# Reshaping a minibinder's interface with ribose-5-phosphate isomerase

The target is ribose-5-phosphate isomerase from the Parcubacteria group. The site brings together its N-terminus, the ends of neighbouring helices, and loops bearing charged residues and a tryptophan. All structures and binding outcomes described here are computed, not measured.

Target sequence: MMIFIGSDHRGFELKRFIKNYLVSNVRAPAIDHGPAEYESHDDYVDFAQKVVEGVLEDPWQNRGILICGSGHGMEMTANKYKGIRAVLGFNIAVAQQSREHEDANVLVLPSDWLKPDEAATIVHAWLSTEYGAAERNQRRLDKLSKIEEKNFK

Starting minibinder, 94 residues: MERLRDEAYNAQFNAAIAAREAFRLLRRAGGRARRLRRRFRKARRKARKASSKYFRLALSEDEEAVRELIRTLRRLYREFARIQRELERILRRQ

The two are predicted to dock like this:
């Protein structure tokens, strides 16, 4: 599994914290697609695109972490890409369910609403949770995939 | 335990790289590799479960569970490597 991470200026400090957590506590370094420095005029779309492209090299195994203020822009941008299932990880239960039910491959963290230790716990829970291959989950994802094939040609 | 965790990380990373390379070759082989595609999907399901287990064990002190995970990841690496070699043979014929 490869982990890609990115943020905008509002998520920059939380991104630095999560990167350190992944190295020090989890022993799973993330590939940082930027920004390398705080920049108040950056556009979240640019960094979301780089992370998503990394995830798409193997969307079954790779994971992306996107961080901005509210998380909505990152979530919407990532979900414009075929094969991406991005979810807003507002809390542990939401993040775990996104893995169990939706096989999510991108986690979006809303830095305006999360303390660093809360965000790290959410990331760990998300990475630790298996997709539940129950028939109902797979059936719903198969329907979602058909929509993707129809609309992302 | 730190050495063991480094070994587990290397094993999971190597298995992931081998899976990615096998997947790239499967895409190129297309319909000529139906049996290998089924083998690959089975191994990939196991690799995804092993990756989640890696993160669950990252904060654990259960050395035997980590050793078992390493053995599983090395078996998966070998399976992806075998699939890759078979695909290379198929692609060379054309």
């Amino acid at each position: 599994m490869m982990i890609f991470i990115g943020s905008d200026h509002r998520g920059f400090e939380l991104k630095r914290f999560i990167k350190n957590y992944l190295v020090s506590n989890v022993r799973a370094p993330a590939i940082d697609h930027g920004p390398a420095e705080y920049e108040s005029h950056d556009d979240y779309v640019d960094f979301a695109q780089k992370v998503v492209e990394g995830v798409l090299e193997d969307p079954w195994q790779n994971r992306g972490i996107l961080i901005c203020g509210s998380g909505h822009g990152m979530e919407m941008t990532a979900n414009k890409y075929k094969g991406i299932r991005a979810v807003l990880g507002f809390n542990i239960a939401v993040a775990q369910q996104s893995r169990e039910h939706e096989d999510a491959n991108v986690l979006v963290l809303p830095s305006d609403w999360l303390k660093p230790d809360e965000a790290a716990t959410i990331v760990h829970a998300w990475l630790s949770t298996e997709y539940g291959a129950a028939e109902r989950n797979q059936r719903r994802l198969d329907k979602l995939s058909k929509i993707e094939e129809k609309n992302f040609k | 335990m730190e050495r063991l965790r480094d070994e587990a990380y290397n094993a999971q990373f190597n298995a992931a790289i081998a899976a990615r390379e096998a997947f790239r070759l499967l895409r190129r082989a297309g319909g000529r590799a139906r049996r290998l595609r089924r083998r690959f999907r089975k191994a990939r399901r196991k690799a995804r479960k092993a990756s989640s287990k890696y993160f669950r064990l990252a904060l654990s002190e259960d050395e035997e569970a980590v050793r078992e995970l390493i053995r599983t990841l090395r078996r998966l690496y070998r399976e992806f490597a075998r699939i890759q070699r078979e695909l290379e043979r198929i692609l060379r014929r054309q």

The binder's first helix runs past target R27, M1, M2 and E57. Its second helix sets F55 among target M1, I3, V26, A28, L127 and S128, and lays R44 and R48 against target W60. Each variant is made from the working design, the best one so far.

## 1. R5K/A16S/L59F

R5K/A16S/L59F is predicted to boost binding over the starting design. In the loop after binder helix 2, L59 touches only target H124, whereas the larger phenylalanine also reaches Y21 and N25. On helix 1, S16 turns alanine's packing against target M1 into a hydrogen bond with its backbone, while K5 largely lets go of target R27. Either the ring or the hydroxyl could account for the gain. All three replacements pass into the working design.

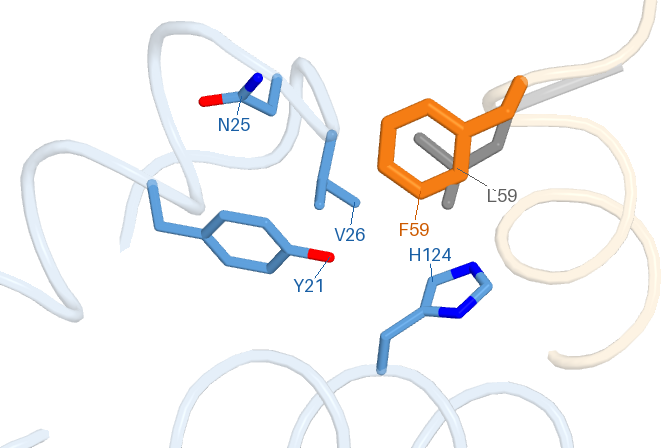
L59F beside target Y21, N25 and H124, with the old side chain in gray, the new one in orange and target residues in blue. In every panel, a dashed line is a polar contact in that particular model; only those that persist from model to model count as bonds in the text.

## 2. R48Y/S51N/F59V

R48Y/S51N/F59V scores far below the working design. Binder Y48 keeps arginine's packing and backbone hydrogen bond with target W60. It removes a positive charge near target R63 and R99, but also the salt bridge to D103. Binder N51 only grazes target M1, where serine packed, and V59 reaches H124 alone. Any of these losses could contribute.

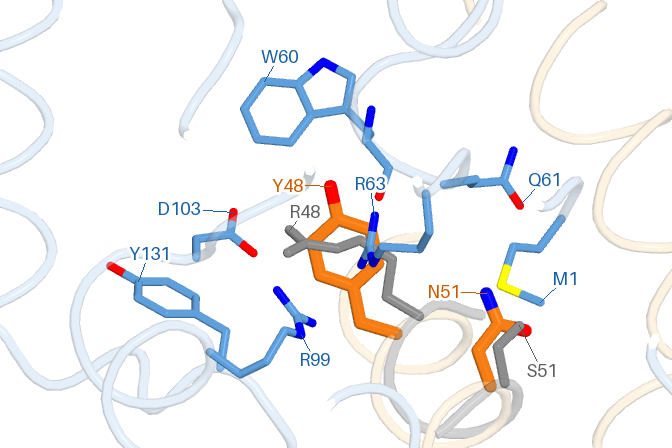
R48Y and S51N with target M1, W60, R63, R99 and D103.

## 3. R44W/R48K/S52Y

With R44W/R48K/S52Y, the binder is much less likely to bind, by the model, and has no reliable placement. Both arginines that lay against target W60 are replaced, and a bulky ring takes over where binder S52 skimmed target L127 to E130. Crowding is plausible, but there are no dependable new contacts to confirm it.

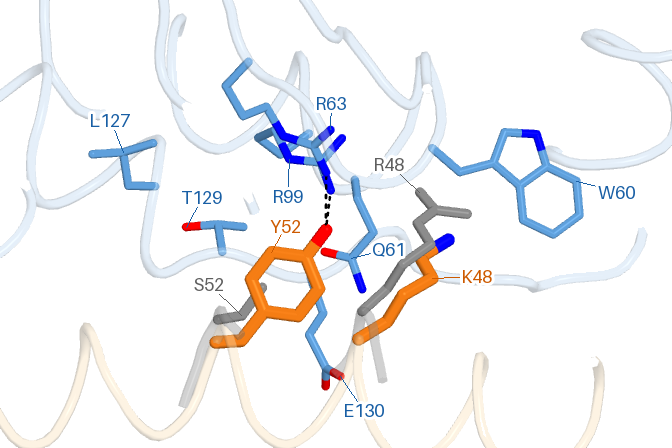
S52Y and R48K among target W60, R63, R99 and E130.

## 4. R20L/S52E/F55Y

R20L/S52E/F55Y is predicted to diminish binding sharply. Binder L20 still touches target D58 but cannot keep the salt bridge to E57. Binder E52 gains a salt bridge to target R99, at the price of sitting near the negative E130. Binder Y55 retains phenylalanine's contacts, though its hydroxyl may be costly to bury in such nonpolar surroundings.

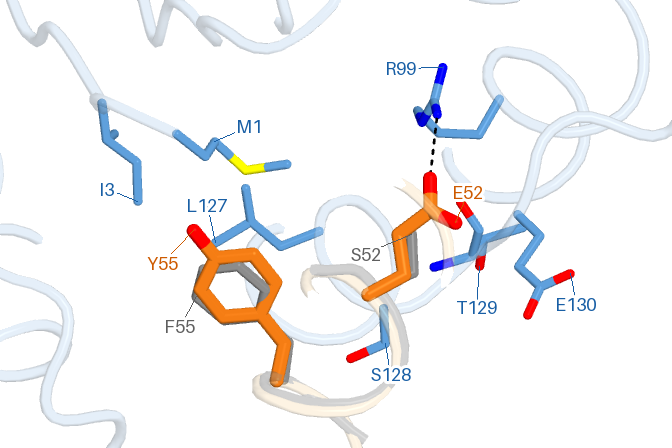
F55Y and S52E with target M1, I3, R99, L127 and E130.

## 5. R44M/A47G/Y54M

R44M/A47G/Y54M scores far below the working design, and the complex becomes too uncertain to interpret. Beforehand, binder R44 rests on target W60, A47 brushes Q61, and Y54 hydrogen-bonds to the backbone of target V26 and R27. Methionine has no hydroxyl for those bonds, and glycine may also loosen helix 2.

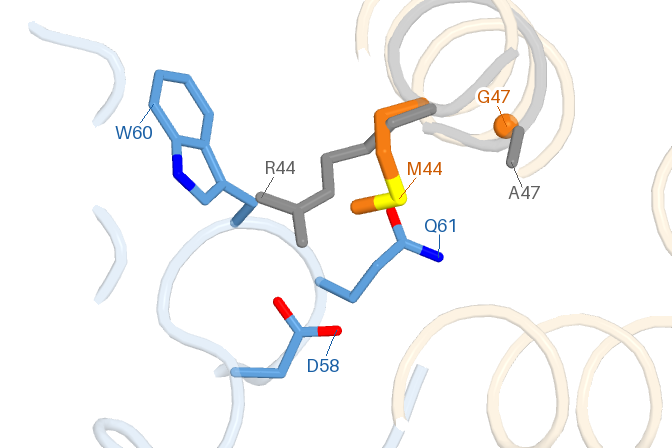
R44M and A47G laid onto the working design's pose, near target D58, W60 and Q61.

## 6. Q12N/R44K/F59L

The Q12N/R44K/F59L variant is less likely to bind, by the model. The shorter N12 loses glutamine's hold on target M1, and L59 no longer reaches target Y21. Binder K44 stays on target W60 and gains a salt bridge to D58, but binder R20 loses its own to E57. The new ion pair may therefore be just an exchange, set against reduced packing.

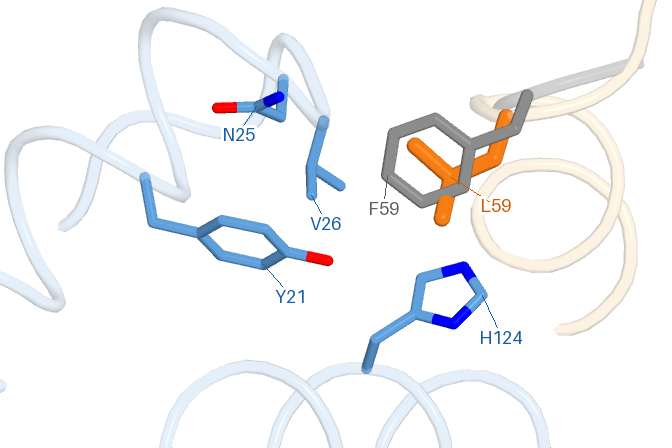
F59L against target Y21, N25, V26 and H124.

## 7. R20K/R44K/R56E/A58M

R20K/R44K/R56E/A58M is predicted to diminish binding greatly, leaving no trustworthy arrangement of the two proteins. The charge reversal is a natural suspect: binder R56 pairs with target E130 and hydrogen-bonds to the S128 backbone, whereas glutamate should repel E130. The lysines may also alter contacts with target E57 and W60, and M58 may crowd target V26.

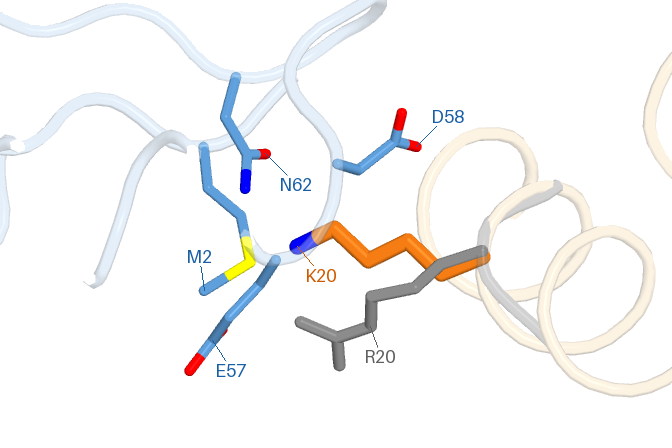
R20K superimposed on the working design's pose, with target M2, E57 and D58.

## 8. D6N/Y9F/S52V

D6N/Y9F/S52V scores far below the working design. These modest-looking replacements leave the binder without a well-defined position, so the cause is unclear. N6 lacks the charge that paired with target R27, F9 removes the hydroxyl from a ring lying on target A28 and P29, and V52 puts a branched side chain into helix 2.

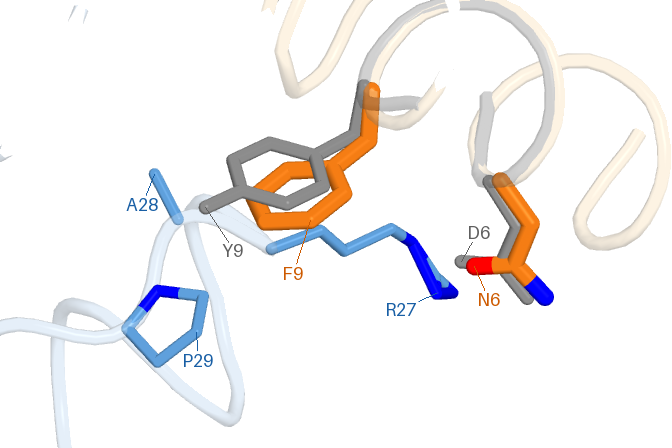
Y9F and D6N laid onto the working design's pose, beside target R27, A28 and P29.

## 9. D6E/R20E/F55L/R56H

By the model, D6E/R20E/F55L/R56H is much less likely to bind, and its contacts cannot be read with confidence. Binder E20 would face target E57 and D58 with the same charge, and H56 is a poor substitute in the salt bridge to target E130. L55 may underfill phenylalanine's hydrophobic niche. E6 at least keeps a charge suited to target R27.

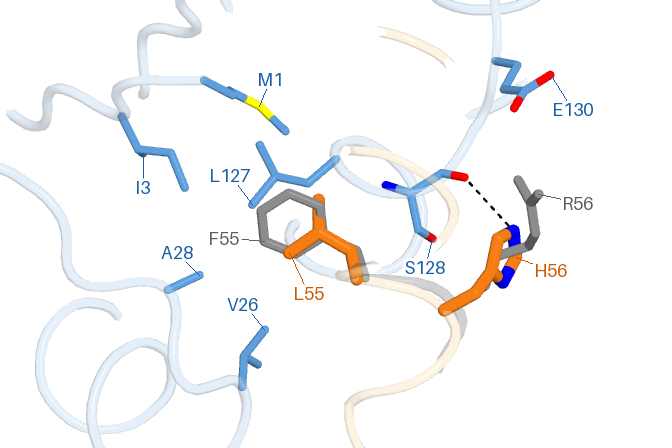
F55L and R56H with target M1, I3, V26, L127, S128 and E130.

## 10. Y9W/R44K/F59E

Y9W/R44K/F59E is predicted to diminish binding substantially. Despite its size, binder W9 keeps target A28 but loses P29. Binder E59 gives up the ring's packing and merely brushes target N25, and binder Q12 loses its hydrogen bond to M1. K44 again pairs with target D58, apparently without making up the difference.

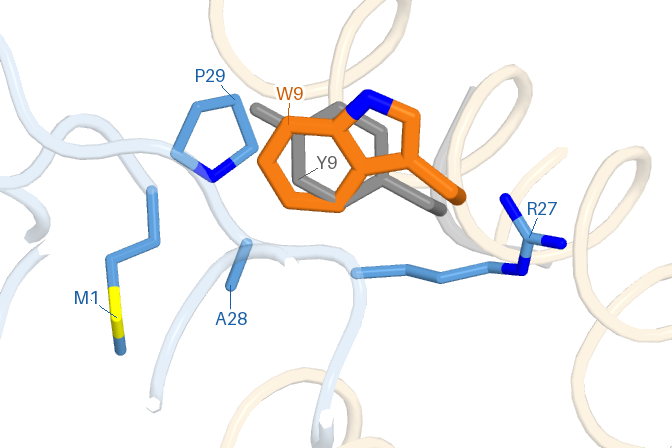
Y9W next to target M1, R27, A28 and P29.

## 11. Y9M/R48I/K49H

Y9M/R48I/K49H scores far below the working design and yields no convincing complex. Isoleucine cannot reproduce binder R48's side-chain hydrogen bonding or its salt bridge to target D103. Y9's packing against target A28 and P29, and K49's against E130, may suffer too, so the loss cannot be pinned on one position.

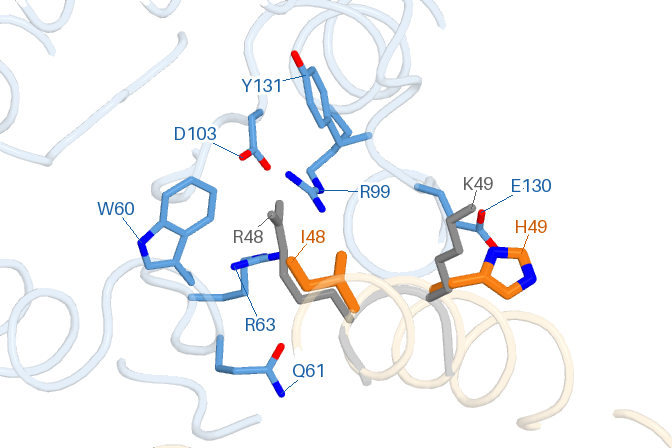
R48I and K49H overlaid on the working design's pose, with target W60, D103 and E130.

## 12. R44E/K49Y/Y54N/F59D

R44E/K49Y/Y54N/F59D leaves the binder far less likely to bind, by the model. Binder E44 still touches target W60 but brings a negative charge close to D58. N54 loses the hydrogen bonds to the target's V26 and R27 backbone, and D59 hardly meets the surface phenylalanine covered. Y49 preserves contact with target E130. Repulsion and lost contacts probably add up.

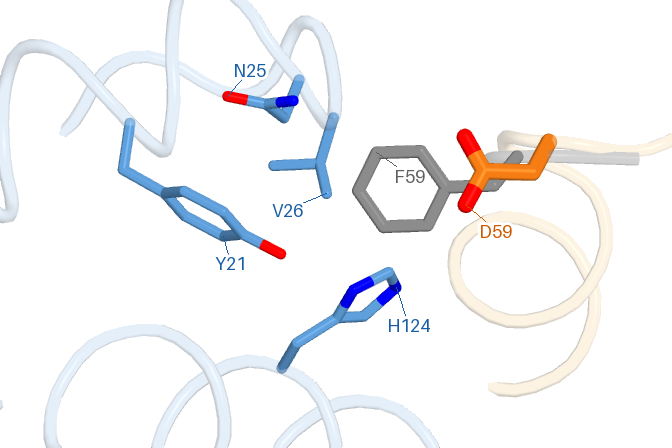
F59D beside target Y21, N25, V26 and H124.

## 13. Q12K/R48H/S52A

Q12K/R48H/S52A is predicted to diminish binding. Binder H48, like tyrosine before it, keeps the contacts with target W60 but not the salt bridge to D103, and K12 nearly loses target M1. There are gains: A52 meets target E130, and binder A19 and F40 reach W60. The recurring loss of the D103 pairing suggests that it matters, though no variant isolates it.

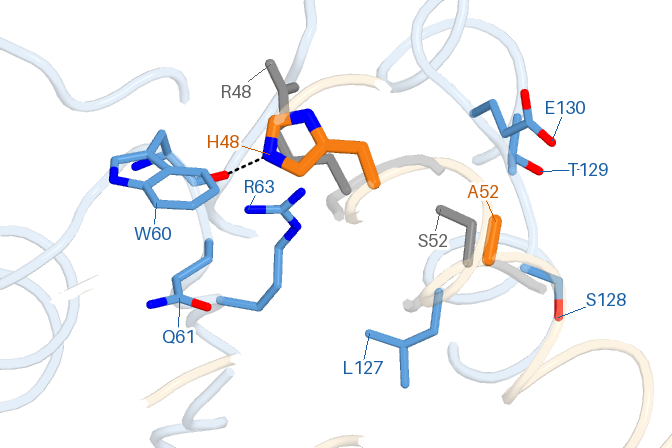
R48H and S52A among target W60, R63, S128 and E130.

## 14. Q12L/F13Y/F40W/R44T

Q12L/F13Y/F40W/R44T scores above the working design. On helix 2, F40 has no lasting target contact, but the larger tryptophan reaches target D58 and W60. T44 keeps W60 and adds Q61. On helix 1, L12 loses the hydrogen bond to target M1 and Y13 leaves target M2, while binder S16 gains packing against M1, and I17 and R20 against M2. Binder F59 slips off target Y21.

Fuller packing around the target's W60 loop is a reasonable explanation, though the individual effects cannot be separated. This variant becomes the working design.

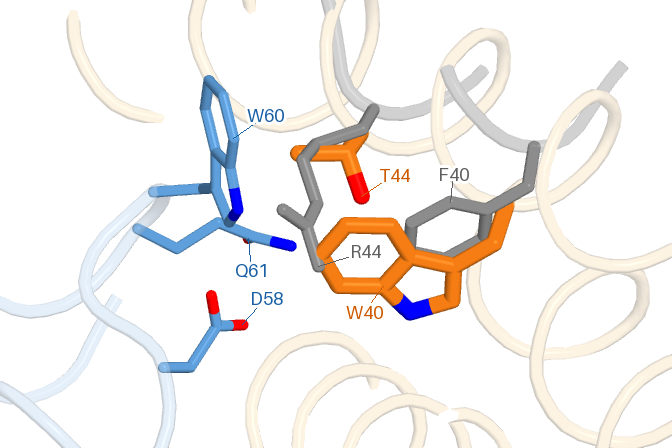
R44T and F40W against target D58, W60 and Q61.

## 15. A19S/S52T/Y54S/F55M

A19S/S52T/Y54S/F55M is less likely to bind than the new working design, by the model. Binder S19 gains a hydrogen bond to target D58, although W40 loses its contact there, and T52 extends to target T129 and E130. Meanwhile S54 loses the bonds to the target's V26 and R27 backbone, and M55 misses target I3 and V26. The small additions seem not to repay the loss of both rings, and the working design stands.

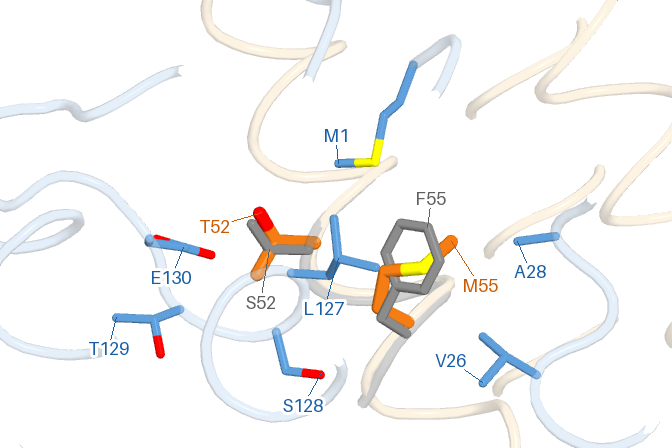
F55M and S52T with target M1, V26, L127, S128 and E130.

## The resulting design

The best design overall is variant 14, which carries R5K/Q12L/F13Y/A16S/F40W/R44T/L59F relative to the start. Its interface is confidently predicted.

Final sequence: MERLKDEAYNALYNASIAAREAFRLLRRAGGRARRLRRRWRKATRKARKASSKYFRLAFSEDEEAVRELIRTLRRLYREFARIQRELERILRRQ

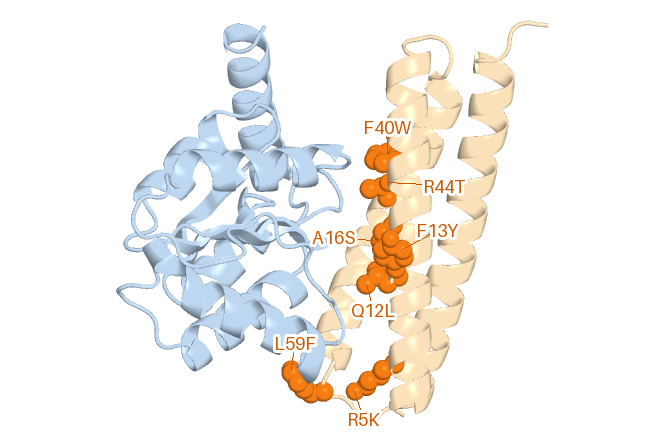
The whole final complex, with the target in pale blue, the binder in pale orange and side chains that differ from the start as orange spheres.

## What this target wants from a binder

Because replacements always came in groups, preferences at single positions are inferences. The predictions favor aromatic side chains along and just beyond binder helix 2: F55 in the niche around target I3, V26 and L127, Y54 bonding to the V26 and R27 backbone, and F59 against N25 and H124. At the target's W60 loop, they favor binder W40 together with T44. On helix 1, Y9 covers target A28 and P29, and a small hydroxyl at 16 bonds to the M1 backbone. The hydrogen bond from binder Q12 appears dispensable.

Around this packing, the predictions favor matched charges: binder E2 and D6 with target R27, and binder R20, R48 and R56 with target E57, D103 and E130, respectively. They disfavor variants that replace R48, give up the rings at 54, 55 or 59, or put acidic side chains at binder positions 20, 44, 52 or 56, next to the target's own carboxylates.